Engineer: The target is cytochrome c from Gammaproteobacteria.

Target sequence: MNKYLFFLLVAVSSTSLLAADDEPQAIADMSALMTRIIQPTSDAVFYVSRFPPEDDAAWRELENKTLMLAEAANLLLIPGYKRLTEQWLQDTVLMRDASVRAWQAAKNQDLDALMELNNDLYTSCENCHTATR

Starting binder sequence: MSLSDLNRTIIPQQRGGKIVVNLIVWREDEDGDVHWGHLRVSIEVDEDEKLTPDQIEEMMKDEIEEKIQEWLDELEEELEQ

The two are predicted to dock like this:
């Protein structure tokens, strides 16, 4: 009992240093994320009854925008964007869940489902904006 | 600091006899900084009256523009100190 104990201790120390190098980074400021990615894609959902998709290409475009919106919610959870509050996490998860449902509705060309989720998507925006000011 | 730089998202909803229009607005100032507003207007209507989002937006067009103008006036006052 014996040299194997020393190698275990060294290996544990080395692994912790490698984990720190993989953190994602915010590239743009919050305003750019909101105005150039989140708003254009969320507007596609908010305006869907006023500008409904009229063909398969338009439905594919809405599918793409709702996927972008859902993934953009994940960006709000990375360092540089996220706030360290339980409310930020809860509101971001609400946004992501609504956006995933919008993406699934777009795949199914289900306009009624898209119109019904409008409230949940808006609530996620309002909660976050009133909390952070 | 002109209205031409203003962006808006108009989100009309009806819940029975109450119509609520939520507004998300933003404006970029001359330094490139973005300023956000979260605004709301509402009215009472007959509970049997069902309106589309287009009908709500048109019906409340003047109230919406007045609310946005109030926000713009407050923002301009804040920017002047």

Analyst: All structures and binding outcomes here are computed predictions, not measurements.

Engineer: Which way does affinity move with the binder substitutions Ile24 to Phe and Trp26 to Tyr?

Analyst: Predicted affinity stays about level, so the starting design remains the template, our running best. Both positions are on the binder's second strand. Phe24 keeps isoleucine's contact with target Tyr122 and also reaches Cys125 and His129. Tyr26 still rests on target Thr35 but trades a hydrogen bond to Gln39 for packing. Binder Thr9 loses touch with target Tyr47, so gains and losses may cancel.

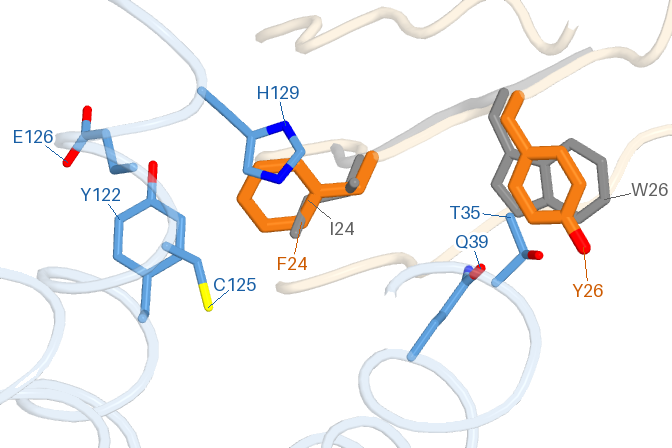
Ile24 to Phe and Trp26 to Tyr, with old side chains gray, new ones orange, and target Thr35, Gln39, Tyr122, Cys125 and His129 blue. These views use one predicted model apiece and draw its polar contacts as dashes; a bond that most other predictions lack is treated as absent in the text.

Engineer: Is binding lost with Asn7 to Trp, Pro12 to Asp and Asn22 to Phe?

Analyst: Yes, predicted binding declines sharply, and the binder cannot be placed reliably. In the template, first-strand Asn7 hydrogen-bonds to target Gln39 and Pro12 lies against target Arg50, while second-strand Asn22 meets target Tyr122. The two new aromatic side chains may crowd these sites.

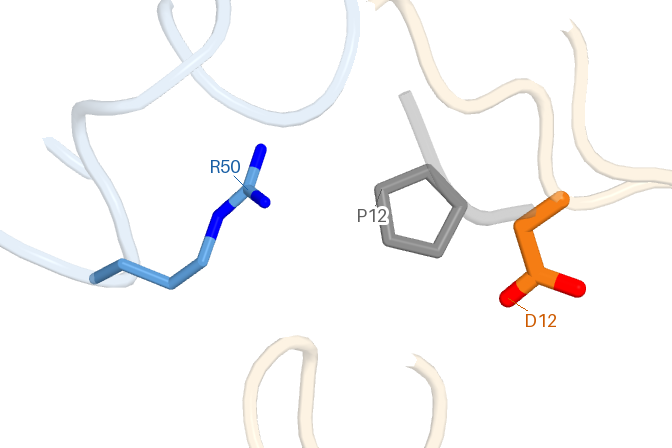
Pro12 to Asp beside target Arg50, overlaid on the template's pose.

Engineer: For Ile10 to Phe with Trp26 to Thr, what is the direction of any change?

Analyst: Downward: modelled binding deteriorates, with no dependable arrangement of the complex. Binder Ile10 hydrogen-bonds through its backbone to target Tyr47 and Arg50, which phenylalanine could in principle also do. Threonine, though, may be too short to replace tryptophan against target Thr35 and Gln39.

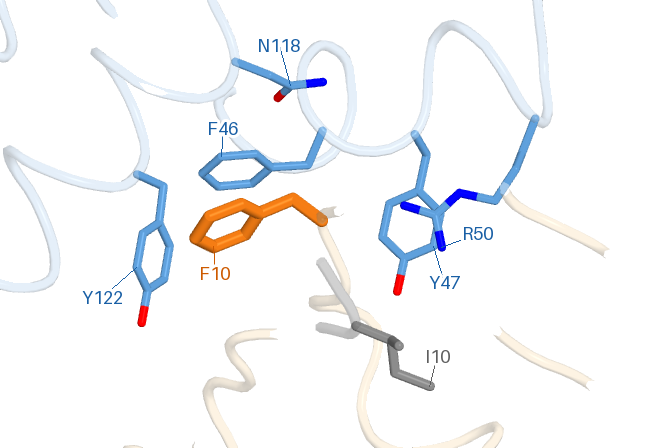
Ile10 to Phe near target Phe46, Tyr47 and Arg50, overlaid on the template's pose.

Engineer: Where does affinity go with Ile11 to Val, Arg40 to Phe and Asp54 to Glu?

Analyst: Steeply downward in the prediction, leaving the docking uncertain. Valine offers less hydrophobic surface to target Phe46 and Tyr122, and phenylalanine cannot keep the third strand's salt bridge to target Glu126. Either could matter, as could lengthening the acid on the binder's helix beside target Arg50.

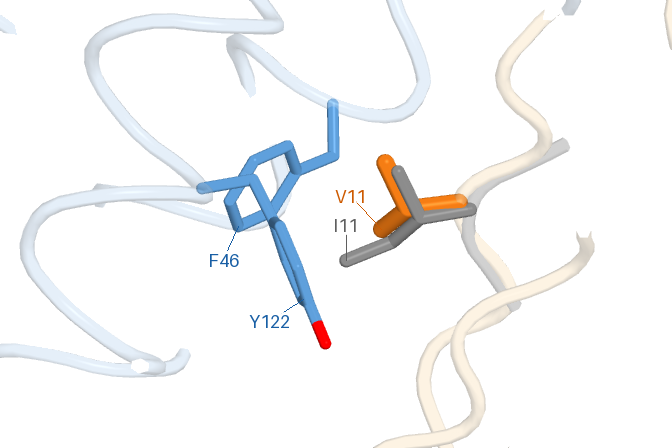
Ile11 to Val by target Phe46 and Tyr122, overlaid on the template's pose.

Engineer: Do Thr9 to Arg and His38 to Ile cost any binding?

Analyst: Yes, computed binding declines, and no trustworthy complex emerges. Binder Thr9, on the first strand, hydrogen-bonds to target Gln39 and Asp43 while nestling against Phe46 and Tyr47. Arginine may be too long for that space, though the design also replaces the histidine lying against target Glu126.

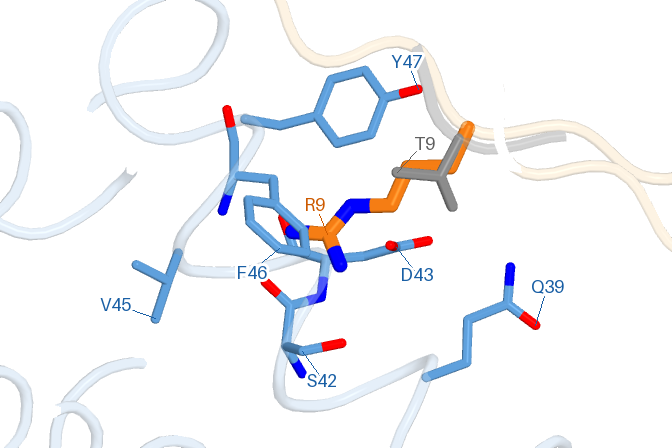
Thr9 to Arg among target Gln39, Asp43, Phe46 and Tyr47, overlaid on the template's pose.

Engineer: Give the direction of any change for Asn7 to Leu, Thr9 to Met and Ile24 to Tyr.

Analyst: Downward: predicted binding is much weaker, with the binder's position unresolved. Leucine and methionine remove the polar groups that bonded to target Gln39 and Asp43, a plausible cost. Tyrosine also adds bulk beside target Tyr122.

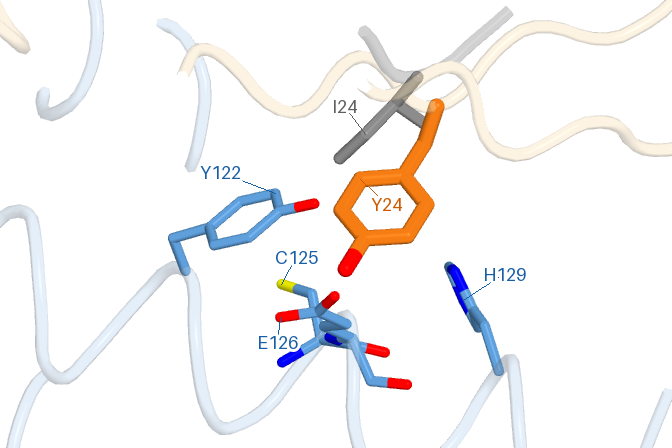
Ile24 to Tyr near target Tyr122, Cys125, Glu126 and His129, overlaid on the template's pose.

Engineer: Which way does affinity move with Thr9 to Asn and Trp26 to Lys?

Analyst: It is predicted to fall a long way, without a credible binding mode. Asparagine is polar but may lack the shape that fits threonine against target Asp43, Phe46 and Tyr47. Lysine gives up the flat ring that covered target Thr35.

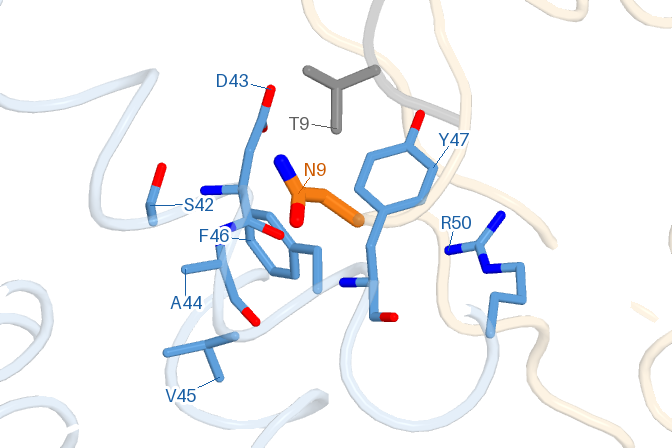
Thr9 to Asn near target Asp43, Phe46 and Tyr47, overlaid on the template's pose.

Engineer: Is binding lost with Ile11 to Lys and Asn22 to Arg?

Analyst: Yes, modelled binding drops heavily, and the new contacts are uncertain. Both original residues touch target Tyr122, and the isoleucine also meets Phe46. Two neighbouring positive charges may be hard to accommodate on this aromatic patch.

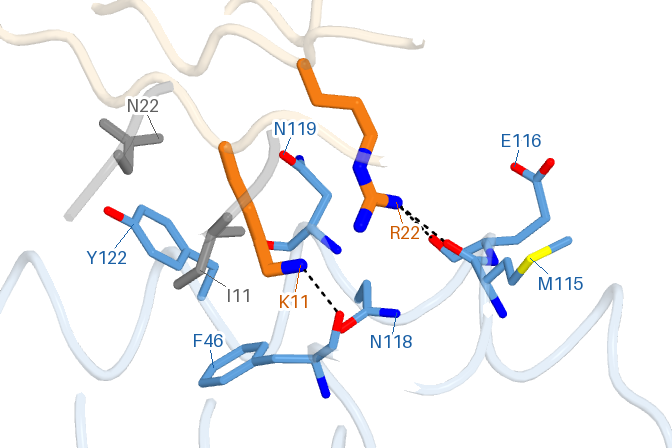
Ile11 to Lys and Asn22 to Arg near target Phe46, Asn119 and Tyr122.

Engineer: For Ile10 to Ser with Arg15 to Glu, how does binding change, if at all?

Analyst: It deteriorates greatly in the prediction, with no reliable placement. Binder Ile10 bonds to the target through its backbone, and Arg15 only grazes target Asn119, so the contacts explain little. Serine may support the first strand less well.

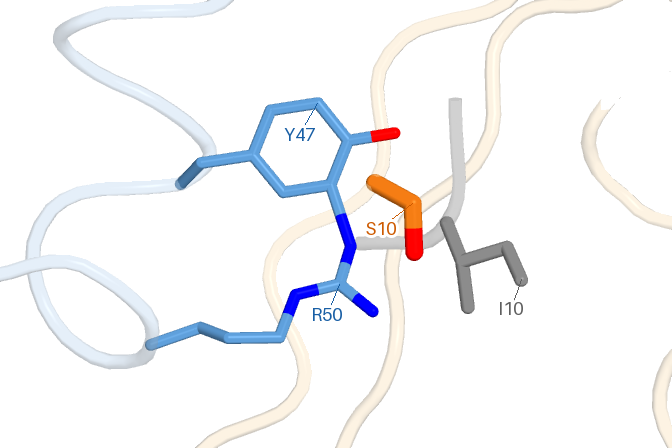
Ile10 to Ser beside target Tyr47 and Arg50.

Engineer: Where does affinity go with Trp26 to Tyr, Pro53 to Asp and Asp54 to Trp?

Analyst: Steeply upward in the prediction, and this design becomes the template. On the binder's helix, Pro53 and Asp54 simply leaned on target Arg50. Their replacements keep that contact, while Asp53 hydrogen-bonds to target Ser49, and Trp54 bonds to the backbone of target Arg50 and lies against Phe51. Tyr26 again swaps a hydrogen bond for packing at target Gln39, which binder Trp36 now touches too. The helix pair seems the likelier source of the gain, although no design isolates it.

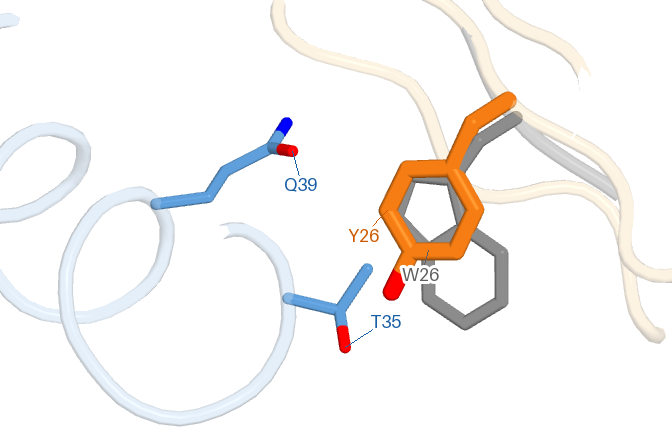
Trp26 to Tyr beside target Thr35 and Gln39.

Engineer: Do Asn22 to Lys and Glu47 to Pro cost any binding?

Analyst: No, predicted binding improves, and both join the template. Lys22 keeps the contact with target Tyr122 and reaches far enough to hydrogen-bond to Asn119. Binder His38 also gains packing and a hydrogen bond with target Tyr122. Binder position 47 makes no lasting target contact either way, though proline might stiffen its loop.

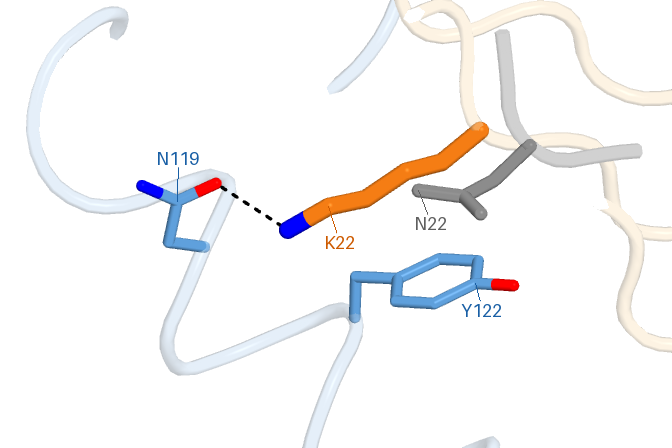
Asn22 to Lys beside target Asn119 and Tyr122.

Engineer: Give the direction of any change for Ile10 to Glu and Arg40 to Lys.

Analyst: Downward: computed binding deteriorates severely. Lys40 keeps the charge but loses the salt bridge to target Glu126, perhaps for want of arginine's reach. Glu10 retains the backbone bond to target Tyr47 but not Arg50, and binder Trp54 loses its hydrogen bond to that same arginine.

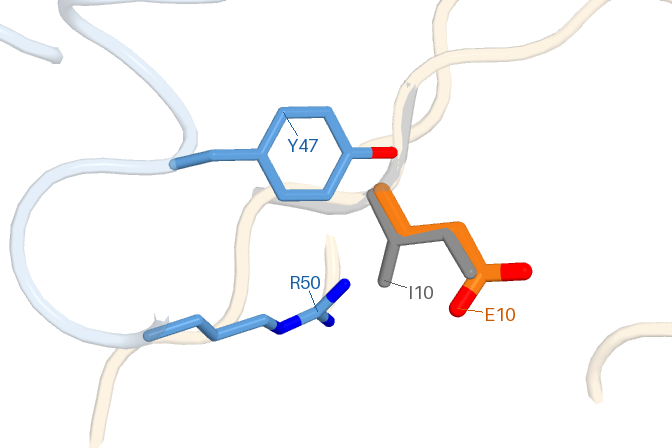
Ile10 to Glu beside target Tyr47 and Arg50.

Engineer: Which way does affinity move with Thr9 to Tyr and Trp36 to Phe?

Analyst: Predicted affinity plunges, and the complex is poorly defined. Tyrosine may overfill threonine's site by target Asp43 and Phe46. On the third strand, binder Trp36 spans target Met34, Thr35, Gln39 and His129, a stretch that a smaller ring may not cover.

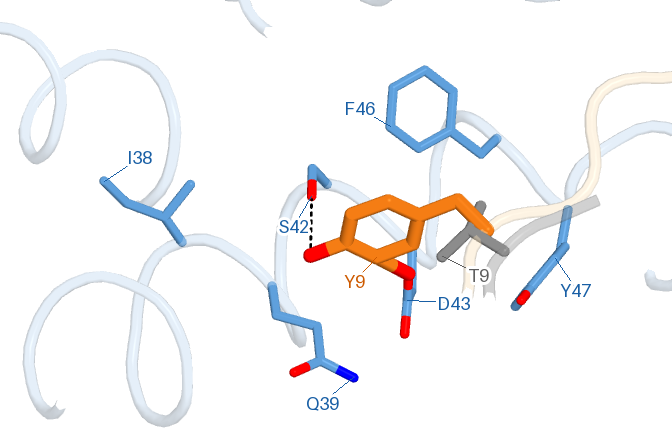
Thr9 to Tyr among target Gln39, Asp43, Phe46 and Tyr47.

Engineer: Is binding lost with Lys22 to Ile and Trp36 to Thr?

Analyst: Yes, a large decline is predicted, with no convincing docking. Isoleucine cannot make lysine's hydrogen bond to target Asn119, and threonine lacks the broad surface that tryptophan presents around target Met34 and Thr35. Both losses could contribute.

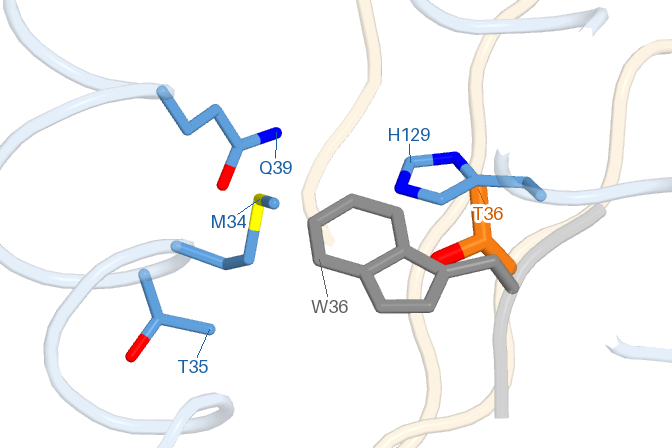
Trp36 to Thr near target Met34, Thr35, Gln39 and His129, overlaid on the template's pose.

Engineer: For Asn7 to Lys with His38 to Phe, what is the direction of any change?

Analyst: Upward: modelled binding improves, making this the template. Lys7 exchanges a hydrogen bond to target Gln39 for packing there and a salt bridge to Asp43. Phe38 gives up histidine's hydrogen bonds to target Tyr122 and His129 but still sits against both, along with Cys125 and Glu126. Binder Thr9 also loses its bond to target Gln39. The new charge pair, the more hydrophobic ring, or both may outweigh those losses.

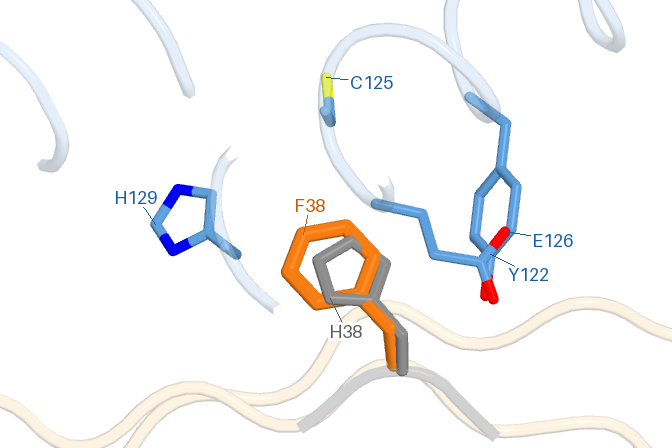
His38 to Phe among target Tyr122, Cys125, Glu126 and His129.

Engineer: Where does affinity go with Lys7 to Gln and Leu23 to Trp?

Analyst: Far downward, by prediction. Neutral Gln7 holds neither target Asp43 nor Gln39. On the second strand, Leu23 had a backbone hydrogen bond to target Tyr122, which Trp23 merely brushes, and binder Val34 slips off target Thr35. This fits a useful salt bridge at position 7, though the tryptophan may share responsibility.

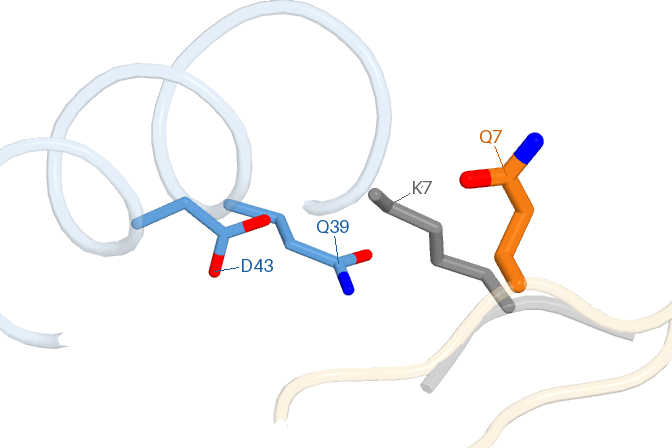
Lys7 to Gln near target Gln39 and Asp43.

Engineer: Do Trp36 to Arg and Arg40 to Met cost any binding?

Analyst: Yes, computed binding declines. Of tryptophan's partners, Arg36 keeps only target His129, and uncharged Met40 lets go of target Glu126. Binder Tyr26 and Val34 leave target Thr35, and binder Ile24 leaves target Phe46. A new backbone bond from binder Arg8 to target Tyr47 apparently cannot compensate.

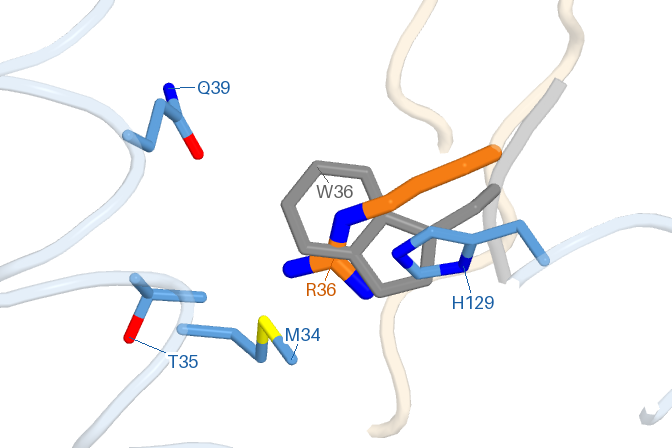
Trp36 to Arg near target Met34, Thr35, Gln39 and His129.

Engineer: Give the direction of any change for Ile11 to Tyr, Lys22 to Gln and Leu23 to Ile.

Analyst: Downward: binding is expected to weaken. Tyr11 keeps isoleucine's contacts with target Phe46, Asn118 and Tyr122 and adds a hydrogen bond to the backbone of Asn119. However, Gln22 loses lysine's bond to target Asn119, and Ile23 loses the backbone bond to target Tyr122, which together may outweigh the addition.

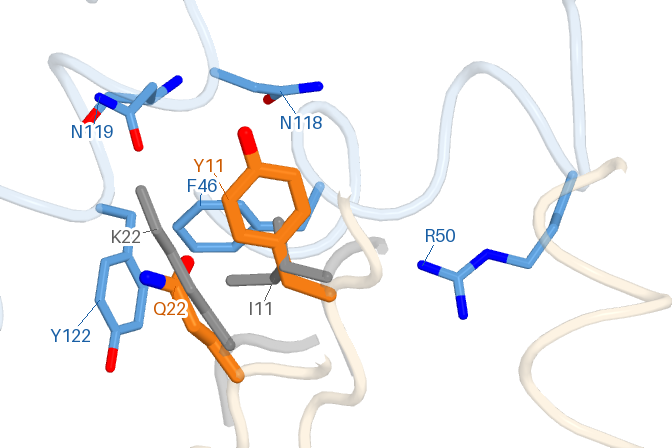
Ile11 to Tyr and Lys22 to Gln near target Phe46, Asn118, Asn119 and Tyr122.

Engineer: Which way does affinity move with Thr9 to Asp and Pro12 to Ser?

Analyst: Predicted affinity falls sharply. Asp9 abandons threonine's contacts with target Asp43, Phe46 and Tyr47 for a salt bridge to Arg50, possibly because Asp43 repels it. Ser12 loses proline's hold on target Arg50. Binder Lys7 no longer rests on target Gln39, and binder Ile10 loses its bond to target Tyr47, suggesting a shifted first strand.

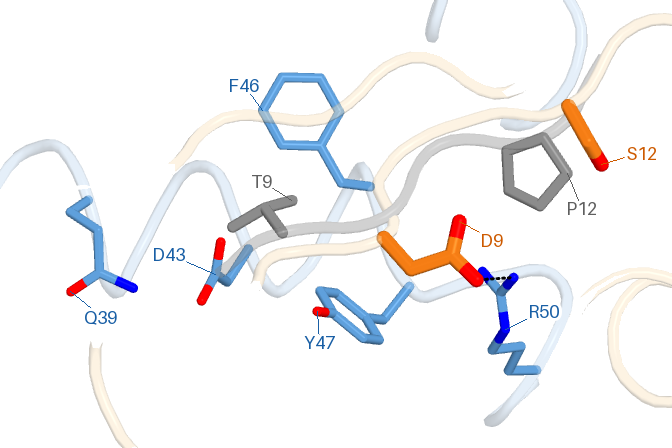
Thr9 to Asp and Pro12 to Ser near target Asp43, Phe46, Tyr47 and Arg50.

Engineer: Which design is best overall?

Analyst: The template carrying Asn7 to Lys, Asn22 to Lys, Trp26 to Tyr, His38 to Phe, Glu47 to Pro, Pro53 to Asp and Asp54 to Trp. Its predicted binding is far better than the starting design's, and its interface is modelled with confidence.

Final binder sequence: MSLSDLKRTIIPQQRGGKIVVKLIVYREDEDGDVHWGFLRVSIEVDPDEKLTDWQIEEMMKDEIEEKIQEWLDELEEELEQ

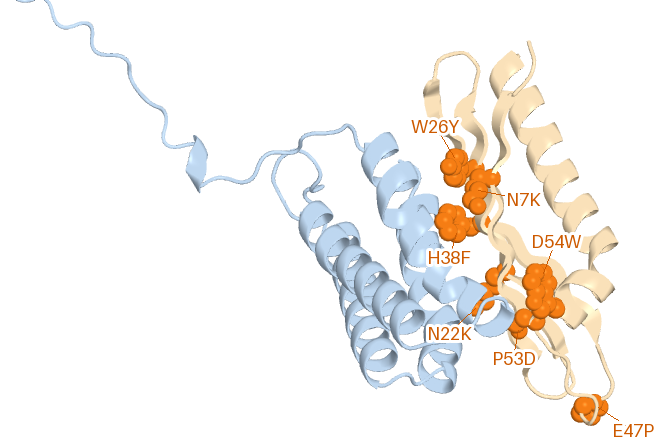
The whole final complex, with the target pale blue, the binder pale orange and side chains that differ from the start as orange spheres.

Engineer: What does this target want from a binder?

Analyst: Substitutions always came in groups, so individual preferences are inferences. On the binder's first strand, the predictions favor Lys7 and a compact Thr9 facing target Asp43, Ile10 bonding through its backbone to target Tyr47 and Arg50, and Pro12 against that arginine. Hydrophobic Ile11 and Ile24 cover target Phe46 and Tyr122. Nearby, they favor the long Lys22 reaching target Asn119, and Leu23 with its backbone bond to target Tyr122.

They also favor aromatic binder residues: Tyr26 and Trp36 around target Thr35 and Gln39, Phe38 against target Tyr122 and His129, and Trp54 on target Arg50 and Phe51. Charged partners complete the interface, with binder Arg40 at target Glu126, binder Asp53 at target Ser49 and binder Glu57 at target Arg50.

In the binder, the predictions argue against enlarging or charging Thr9, removing the ring at position 26, and replacing Ile10, Ile11, Trp36 or Arg40, even with similar side chains.